The target is CueR, a helix-turn-helix transcriptional regulator from Bacillus subtilis. The site combines a partly hydrophobic helical surface with an acidic stretch near the N-terminus.

Target sequence: MVGRDIDGAETYRISELAALAGVTKRTVDYYTNLGLLTPARSCSNYRYYDENALKRLIFIVDCKKQRLALSDIKDRLENQFPSSAKLDDEIGNLALEIDHMNQNISGILHRFERLKPEDRDKLKSKLPPEKLAVFQSFMLLLS

The binder is an antibody Fv, with its heavy (HC) and light (LC) chains each numbered sequentially.

Starting design: VH: QVQLQESGPGLVKPSETLSLTCTVSGFTSSKYEKHWVRQAPGKGLEWLGVIRGVGFTNYNTPFTSRLTISVDTSKNQFSLKLSSVTAADTAVYYCARKRSDSSYHWGQGTLVTVSS VL: EIVLTQSPDFQSVTPKEKVTITCRASQSVYISLHWYQQKPDQSPKLLIKHKFVLLSGIPSRFSGSGSGTDFTLTINSLEAEDAATYYCQQDKDYPITFGQGTKLEIK

Here is the predicted structure of the unmutated complex.
């Protein structure tokens, strides 16, 4: 029986993944050990695989039918179905950019707070309303 | 159990803007793709576009100048606006949310008729 | 973009017989080809993902096969409830595209 995450999407144990792709559990374990498949959960006695792992496995099987070498399979796989590790790197980079932006905003806020009231009004009159709206929308998205 | 429901006017005049909202029951996640698909009476399915993540969009080529898809996470909603409509835009409009297993939760569809 | 061409457009079939529907892509979609069923006045229903993977709850009489450009949906023993329109769909590249549909009717 396949597992489900919080929104009802499926996760797969090794036997279920193997059956769906038409391969043996040994084959799934082999590709996992080679790093071509990444378990979604590995902190328990059971490995779980997600949809990305299923797509990668099906693609590997197709490549083997075409008699491609393992190195060629690895290159094609990373181009067509990048692993979740690459996505995590991109999320990490975005988080760093947000952190740098937050530091910049804090500095701007400090300088704005030190302005006299009349100088604050001059600065506010130069700010385009659409930039304020974008900024407010971004803050709402993050909350 | 996730459910999707389209809402909006069923009749729109030519040259005006068609506006639909999809309400998602339960928990809303910005990680899931939110799609709009339409089907003219007696015709096939036509993909309109997607919004994903923090507002990234892709639109089908004929609609790039007329189509806007947006999200309101506070209301668990995403929306479609199609400007300058003609009778050719008469269709059943479906919202759909792609799940991480490549399946979708589909709305029931709502007919929008473009007529004078 | 990627055009999907289904064949046939329409088929009238005797119950219990085998049905074959084909879908040809204008360029390779690799494994990113999916099959939907749509009954009148209903939303589309995903039957098969990734060329051949049946979704949970879909009867085993349905199967999919194919290569990167030529794909087949097979119904091995047609039931009356299978009368519907079937669409192939690719999501290898944006824009996402559907085949024109194949309508199945029961004789």
């Amino acid at each position: 029986m396949v597992g489900r995450d919080i929104d009802g999407a499926e996760t797969y144990r090794i036997s279920e993944l193997a059956a769906l792709a038409g391969v043996t559990k040994r084959t799934v374990d082999y590709y996992t050990n080679l790093g071509l498949l990444t378990p979604a959960r590995s902190c328990s006695n059971y490995r779980y695989y997600d949809e990305n792992a299923l797509k990668r496995l099906i693609f590997i099987v197709d490549c083997k039918k075409q008699r491609l070498a393992l190195s060629d399979i690895k290159d094609r796989l990373e181009n067509q179905f990048p692993s979740s590790a690459k996505l995590d790197d991109e999320i990490g980079n975005l988080a760093l950019e947000i952190d740098h932006m937050n530091q910049n905003i804090s500095g701007i806020l400090h300088r704005f707070e030190r302005l006299k009231p009349e100088d604050r009004d001059k600065l506010k009159s130069k700010l385009p309303p659409e930039k304020l709206a974008v900024f407010q929308s971004f803050m709402l998205l993050l909350s | 159990q996730v459910q999707l429901q389209e809402s909006g006017p069923g009749l729109v005049k030519p040259s005006e803007t068609l506006s639909l909202t999809c309400t998602v029951s339960g928990f809303t996640s910005s990680k899931y793709e939110k799609h709009w698909v339409r089907q003219a009476p007696g015709k096939g399915l036509e993909w309109l576009g997607v919004i994903r993540g923090v507002g990234f969009t892709n639109y089908n080529t004929p609609f790039t100048s007329r189509l806007t898809i947006s999200v309101d996470t506070s209301k668990n909603q995403f929306s479609l606006k199609l400007s300058s409509v003609t009778a050719a835009d008469t269709a059943v409009y479906y919202c759909a949310r792609k799940r991480s297993d490549s399946s979708y939760h589909w709305g029931q569809g709502t007919l929008v008729t473009v007529s004078s | 973009e990627i055009v999907l061409t289904q064949s046939p457009d329409f088929q009238s079939v005797t119950p219990k017989e085998k049905v074959t529907i084909t879908c040809r892509a204008s360029q390779s979609v690799y494994i990113s080809l999916h099959w939907y069923q749509q009954k009148p006045d209903q939303s589309p229903k995903l039957l098969i993902k990734h060329k051949f993977v049946l979704l949970s709850g879909i009867p085993s009489r349905f199967s999919g096969s194919g290569s990167g450009t030529d794909f087949t949906l097979t119904i091995n023993s047609l039931e009356a409830e299978d009368a519907a329109t079937y669409y192939c769909q690719q999501d290898k590249d944006y824009p996402i595209t559907f085949g024109q549909g194949t309508k199945l009717e029961i004789k």

All structures and binding effects here come from computation rather than measurement.

## Trial 1: HC R99D

HC Arg99 hydrogen-bonds to the target's Gly8 backbone and rests against Ala9. The R99D variant is predicted to bind far worse. No reliable pose emerges, but a negative charge plausibly suits this acidic stretch poorly.

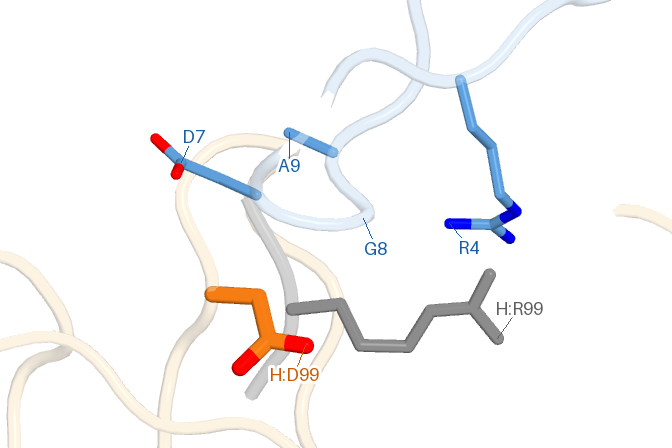
HC R99D, old side chain gray and new orange, with target Arg4, Asp7, Gly8 and Ala9 in blue. These views use one predicted model apiece and draw its polar contacts as dashes; the description keeps to bonds found in a majority of the models.

## Trial 2: LC F52Q

LC Phe52 lies against target Ile58. The computed call for F52Q is a gain, and it carries forward. Glutamine keeps that contact, and LC Val53 now meets target Leu54, although LC His50 leaves target Ile58. An aromatic ring seems unnecessary here.

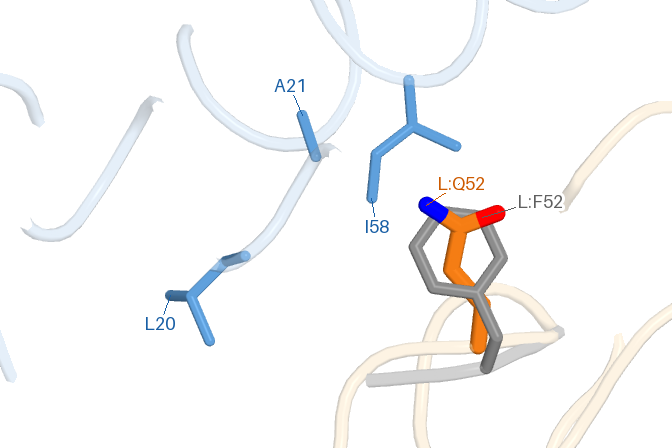
LC F52Q with target Leu20, Ala21 and Ile58.

## Trial 3: HC Y32R, R99H and D101N

HC Tyr32 hydrogen-bonds to target Asp7, HC Arg99 grazes target Asp7 and Ala9, and HC Asp101 touches that alanine. With all three mutated, the binder likely ranks below the running best.

In a shifted pose, the new arginine pairs with target Asp7, the histidine bonds to target Arg4, and the asparagine to target Glu51 and Asn52. Hydrogen bonds lost elsewhere may outweigh these, but no single mutation can be blamed.

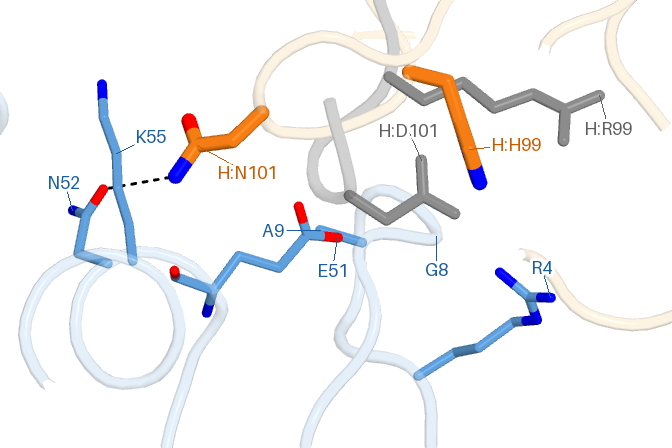
HC D101N and R99H with target Arg4, Gly8, Glu51 and Asn52, the old binder overlaid on the new pose.

## Trial 4: HC D101A

HC Asp101, touching target Ala9, now changes alone. The modelled variant engages the target less strongly than the running best. Alanine settles against target Glu51 and Asn52 as the pose moves, and HC Ser102 loses its hydrogen bond to that glutamate. These contacts don't clearly explain the loss.

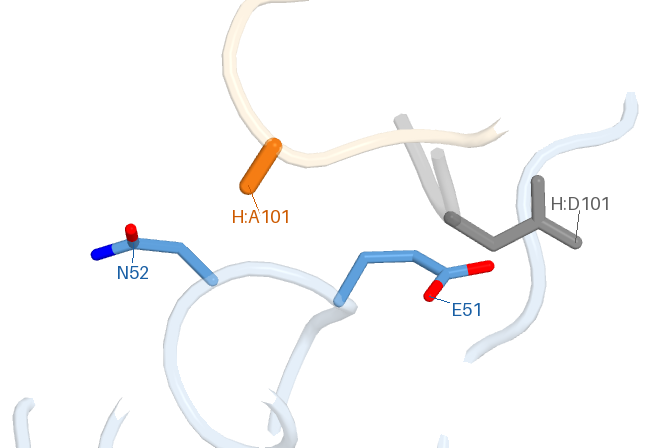
HC D101A with target Glu51 and Asn52, the old binder overlaid on the new pose.

## Trial 5: HC V54S and D101S, LC I31V

HC Val54 has no stable contact, HC Asp101 touches target Ala9, and LC Ile31 sits among target Lys55, Ile58, Phe59 and Phe81. Under these mutations, the interface is expected to become stronger, and all three are kept.

The binder repositions, with HC Ser54 on target Gly92 and HC Ser101 on target Glu51, while the valine retains every partner except Phe81. HC Phe27 and Ser29 reach target Gly8 and Asp7, respectively. Smaller side chains may permit this seating, though credit belongs to the set.

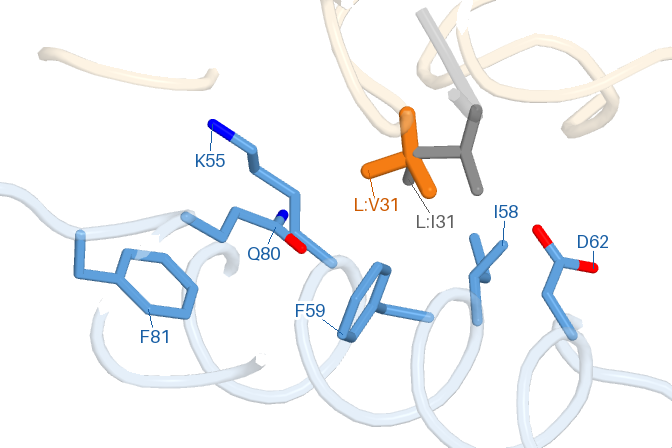
LC I31V with target Lys55, Ile58, Phe59 and Phe81.

## Trial 6: LC H50W

LC His50 hydrogen-bonds to target Glu51 and touches Leu54, Lys55 and Ile58. Compared with the running best, H50W produces looser predicted binding. Tryptophan loses the hydrogen bond and the Ile58 contact, suggesting that a compact polar ring fits better.

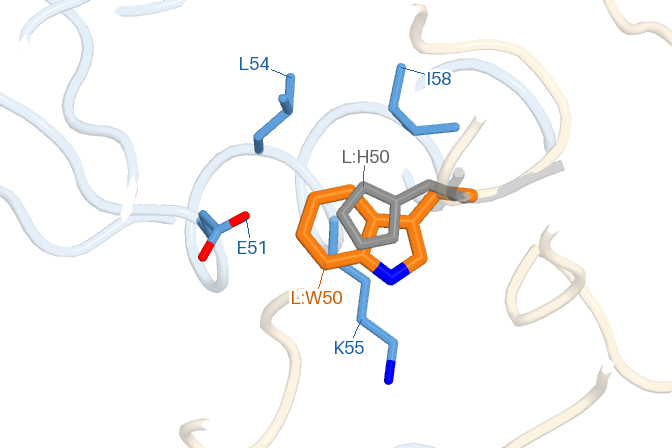
LC H50W with target Glu51, Leu54, Lys55 and Ile58.

## Trial 7: HC S54D, LC Y30T and K51Y

HC Ser54 touches target Gly92, LC Tyr30 lies on target Phe59 and Gln80, and LC Lys51 forms a salt bridge with target Asp62. This variant is predicted to bind far worse.

The pose shifts and the new aspartate finds no lasting partner. Threonine keeps both neighbours, while LC Tyr51 touches target Ile58 and hydrogen-bonds to Asp62. Losing the charge pair may contribute, but the effects aren't separable.

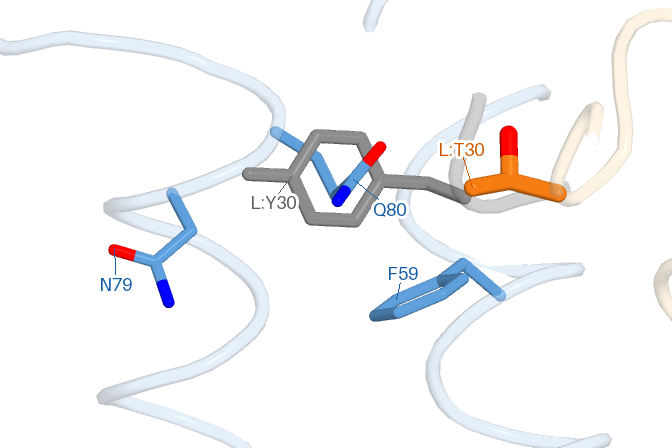
LC Y30T with target Phe59, Asn79 and Gln80.

## Trial 8: HC R52D

HC Arg52 makes a salt bridge with target Asp88. The computed call for R52D is a loss. Aspartate holds no contact, and the bridge between HC Lys31 and target Asp7 also goes. Replacing attraction with like charges is the probable cost.

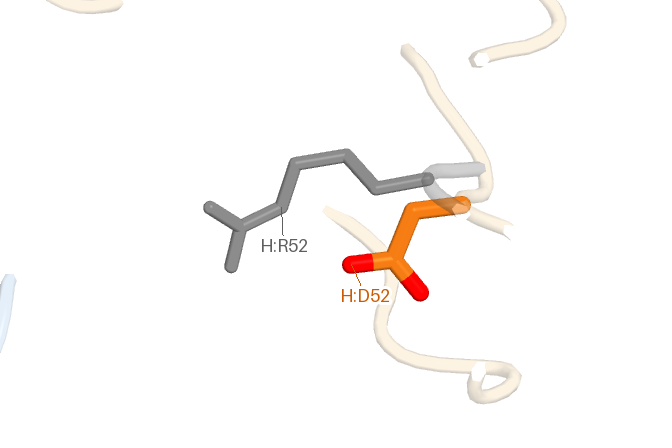
HC R52D, the old binder overlaid on the new pose, with no target residue close enough to draw.

## Trial 9: HC F27Y, F56Q and R99H

HC Phe27 covers target Asp7 and Gly8, HC Phe56 has no stable partner, and HC Arg99 bridges to target Asp5 and bonds to the Asp7 backbone. With these mutations, the binder likely ranks below the running best.

Tyrosine hydrogen-bonds to target Ile6 and Asp7, glutamine brushes target Asp88, and histidine only touches target Ala9. Losing arginine's polar contacts is a plausible cause, though not isolated here.

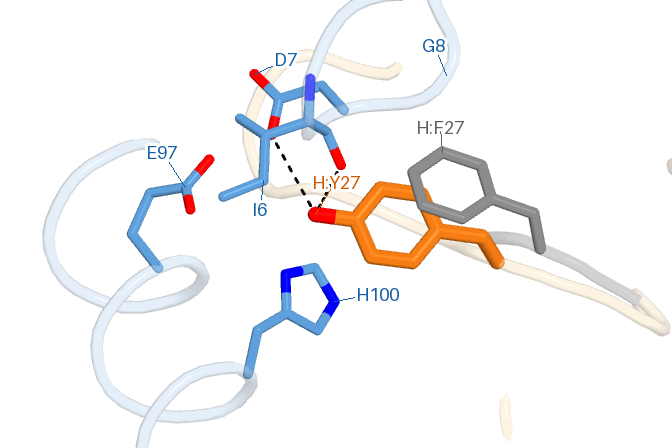
HC F27Y with target Ile6, Asp7 and His100, the old binder overlaid on the new pose.

## Trial 10: HC S29V

HC Ser29 hydrogen-bonds to target Asp7. In the model, S29V engages the target less strongly than the running best. Valine has no lasting contact, and HC Phe27 and Lys31 also stop resting on that aspartate. A small polar residue probably helps seat this loop.

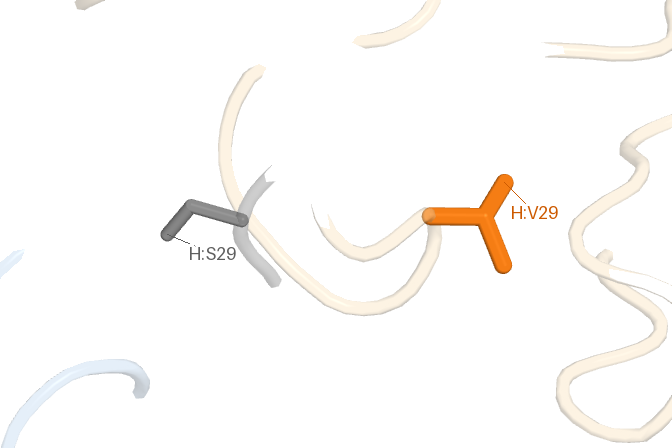
HC S29V, the old binder overlaid on the new pose, with no target residue near enough to show.

## Trial 11: HC K31S and G53S, LC V31I

HC Lys31 pairs with target Asp7, HC Gly53 lacks a regular partner, and LC Val31 touches target Lys55, Ile58 and Phe59. The interface is expected to become neither stronger nor weaker, so the running best stays.

In a shifted pose, HC Ser31 meets target Gly92 and Asn93, HC Ser53 bonds to target Asp89, and isoleucine adds target Asp62. These gains may offset the lost salt bridge and HC Phe27 contacts.

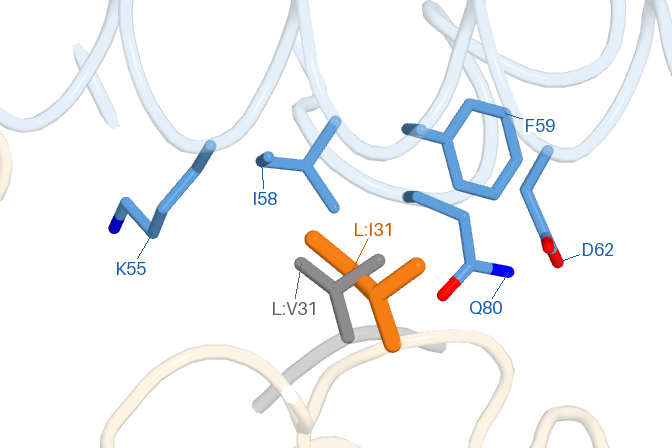
LC V31I with target Lys55, Ile58, Phe59 and Asp62.

## Trial 12: LC Y30Q

LC Tyr30 rests on target Phe59 and Gln80. Y30Q produces looser predicted binding than the running best. Glutamine keeps both neighbours and even hydrogen-bonds to Gln80, so the broad aromatic face seems worth more than that bond.

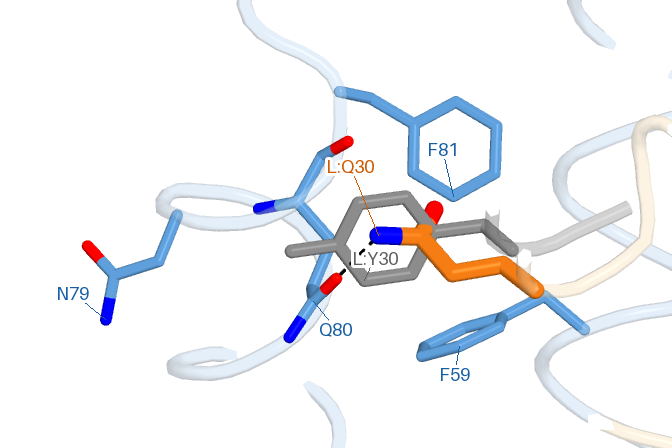
LC Y30Q with target Phe59, Gln80 and Phe81.

## Trial 13: HC Y32R

HC Tyr32 now only skims target Asp7 and Gly8. The Y32R variant is predicted to bind far worse. Arginine forms salt bridges with target Asp5 and Asp7, but the pose shifts and HC Phe27 and Ser29 lose contacts with this stretch. That disruption probably outweighs the favorable charge.

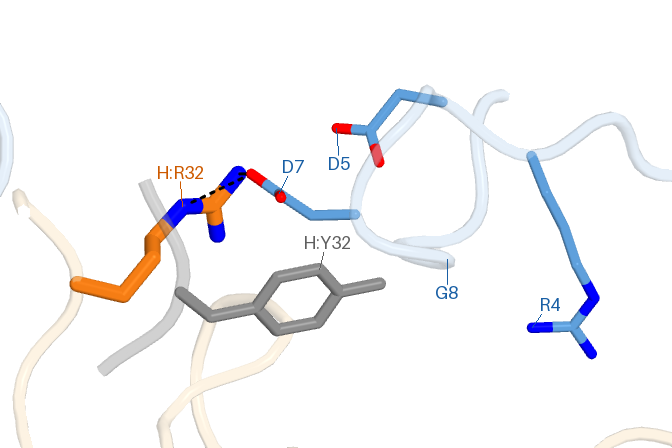
HC Y32R with target Arg4, Asp5, Asp7 and Gly8.

## Trial 14: HC K98T

HC Lys98 has no consistent target contact. The computed call for K98T is a gain, and it is kept. Threonine has none either, but LC Tyr30 gains target Pro82 and a bond to the Gln80 backbone, while HC Ser102 replaces HC Ser101 against target Glu51. The effect is presumably indirect, perhaps through loop shape.

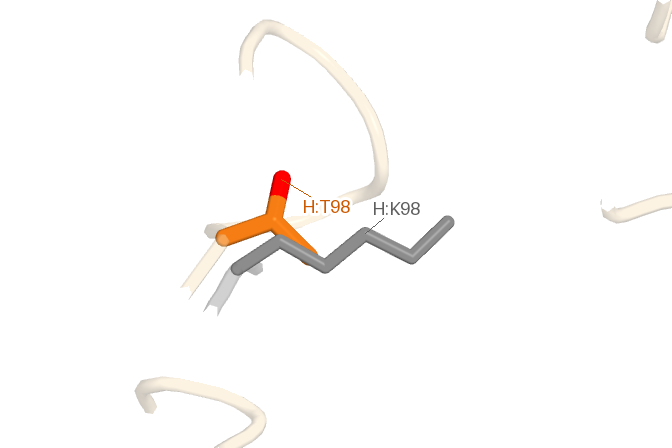
HC K98T, with no target residue close enough to draw.

## Trial 15: HC K31N and S102Y, LC K49L

HC Lys31 touches target Asp7, and HC Ser102 touches target Glu10 and Glu51. LC Lys49 bridges both glutamates and hydrogen-bonds to target Tyr12. With these mutations, the binder likely ranks far below the running best. There is no trustworthy pose to inspect, though removing two positive charges and adding bulk beside acidic residues could be responsible.

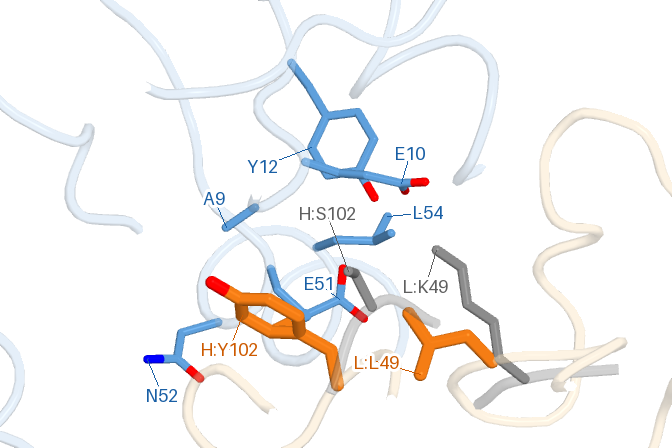
HC S102Y and LC K49L with target Glu10, Tyr12 and Glu51.

## The resulting design

The overall best comes from trial 14 and carries HC V54S, K98T and D101S with LC I31V and F52Q. It is predicted to bind far better than the start, with a confidently modelled interface.

Final design: VH: QVQLQESGPGLVKPSETLSLTCTVSGFTSSKYEKHWVRQAPGKGLEWLGVIRGSGFTNYNTPFTSRLTISVDTSKNQFSLKLSSVTAADTAVYYCARTRSSSSYHWGQGTLVTVSS VL: EIVLTQSPDFQSVTPKEKVTITCRASQSVYVSLHWYQQKPDQSPKLLIKHKQVLLSGIPSRFSGSGSGTDFTLTINSLEAEDAATYYCQQDKDYPITFGQGTKLEIK

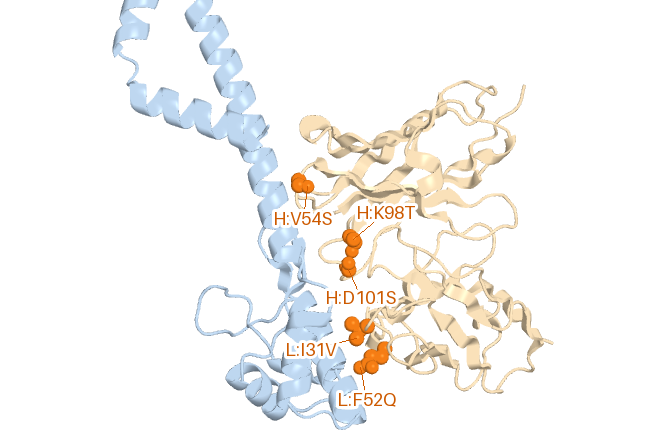
The final complex, target pale blue and binder pale orange, with side chains that differ from the start as orange spheres.

The predictions favor positive side chains at specific acidic sites: LC Lys49 at target Glu10 and Glu51, LC Lys51 at target Asp62, HC Arg52 at target Asp88, and HC Arg99 along the target's Asp7 backbone. Around target Leu54, Ile58 and Phe59, they favor aromatic LC Tyr30, aliphatic LC Val31, and polar LC His50 and Gln52. Target Asp7 and Gly8 suit a loop bearing aromatic HC Phe27 and small HC Ser29.

They argue against acidic replacements for those arginines, extra bulk at LC position 50, and new salt bridges that come at the price of unseating that HC loop.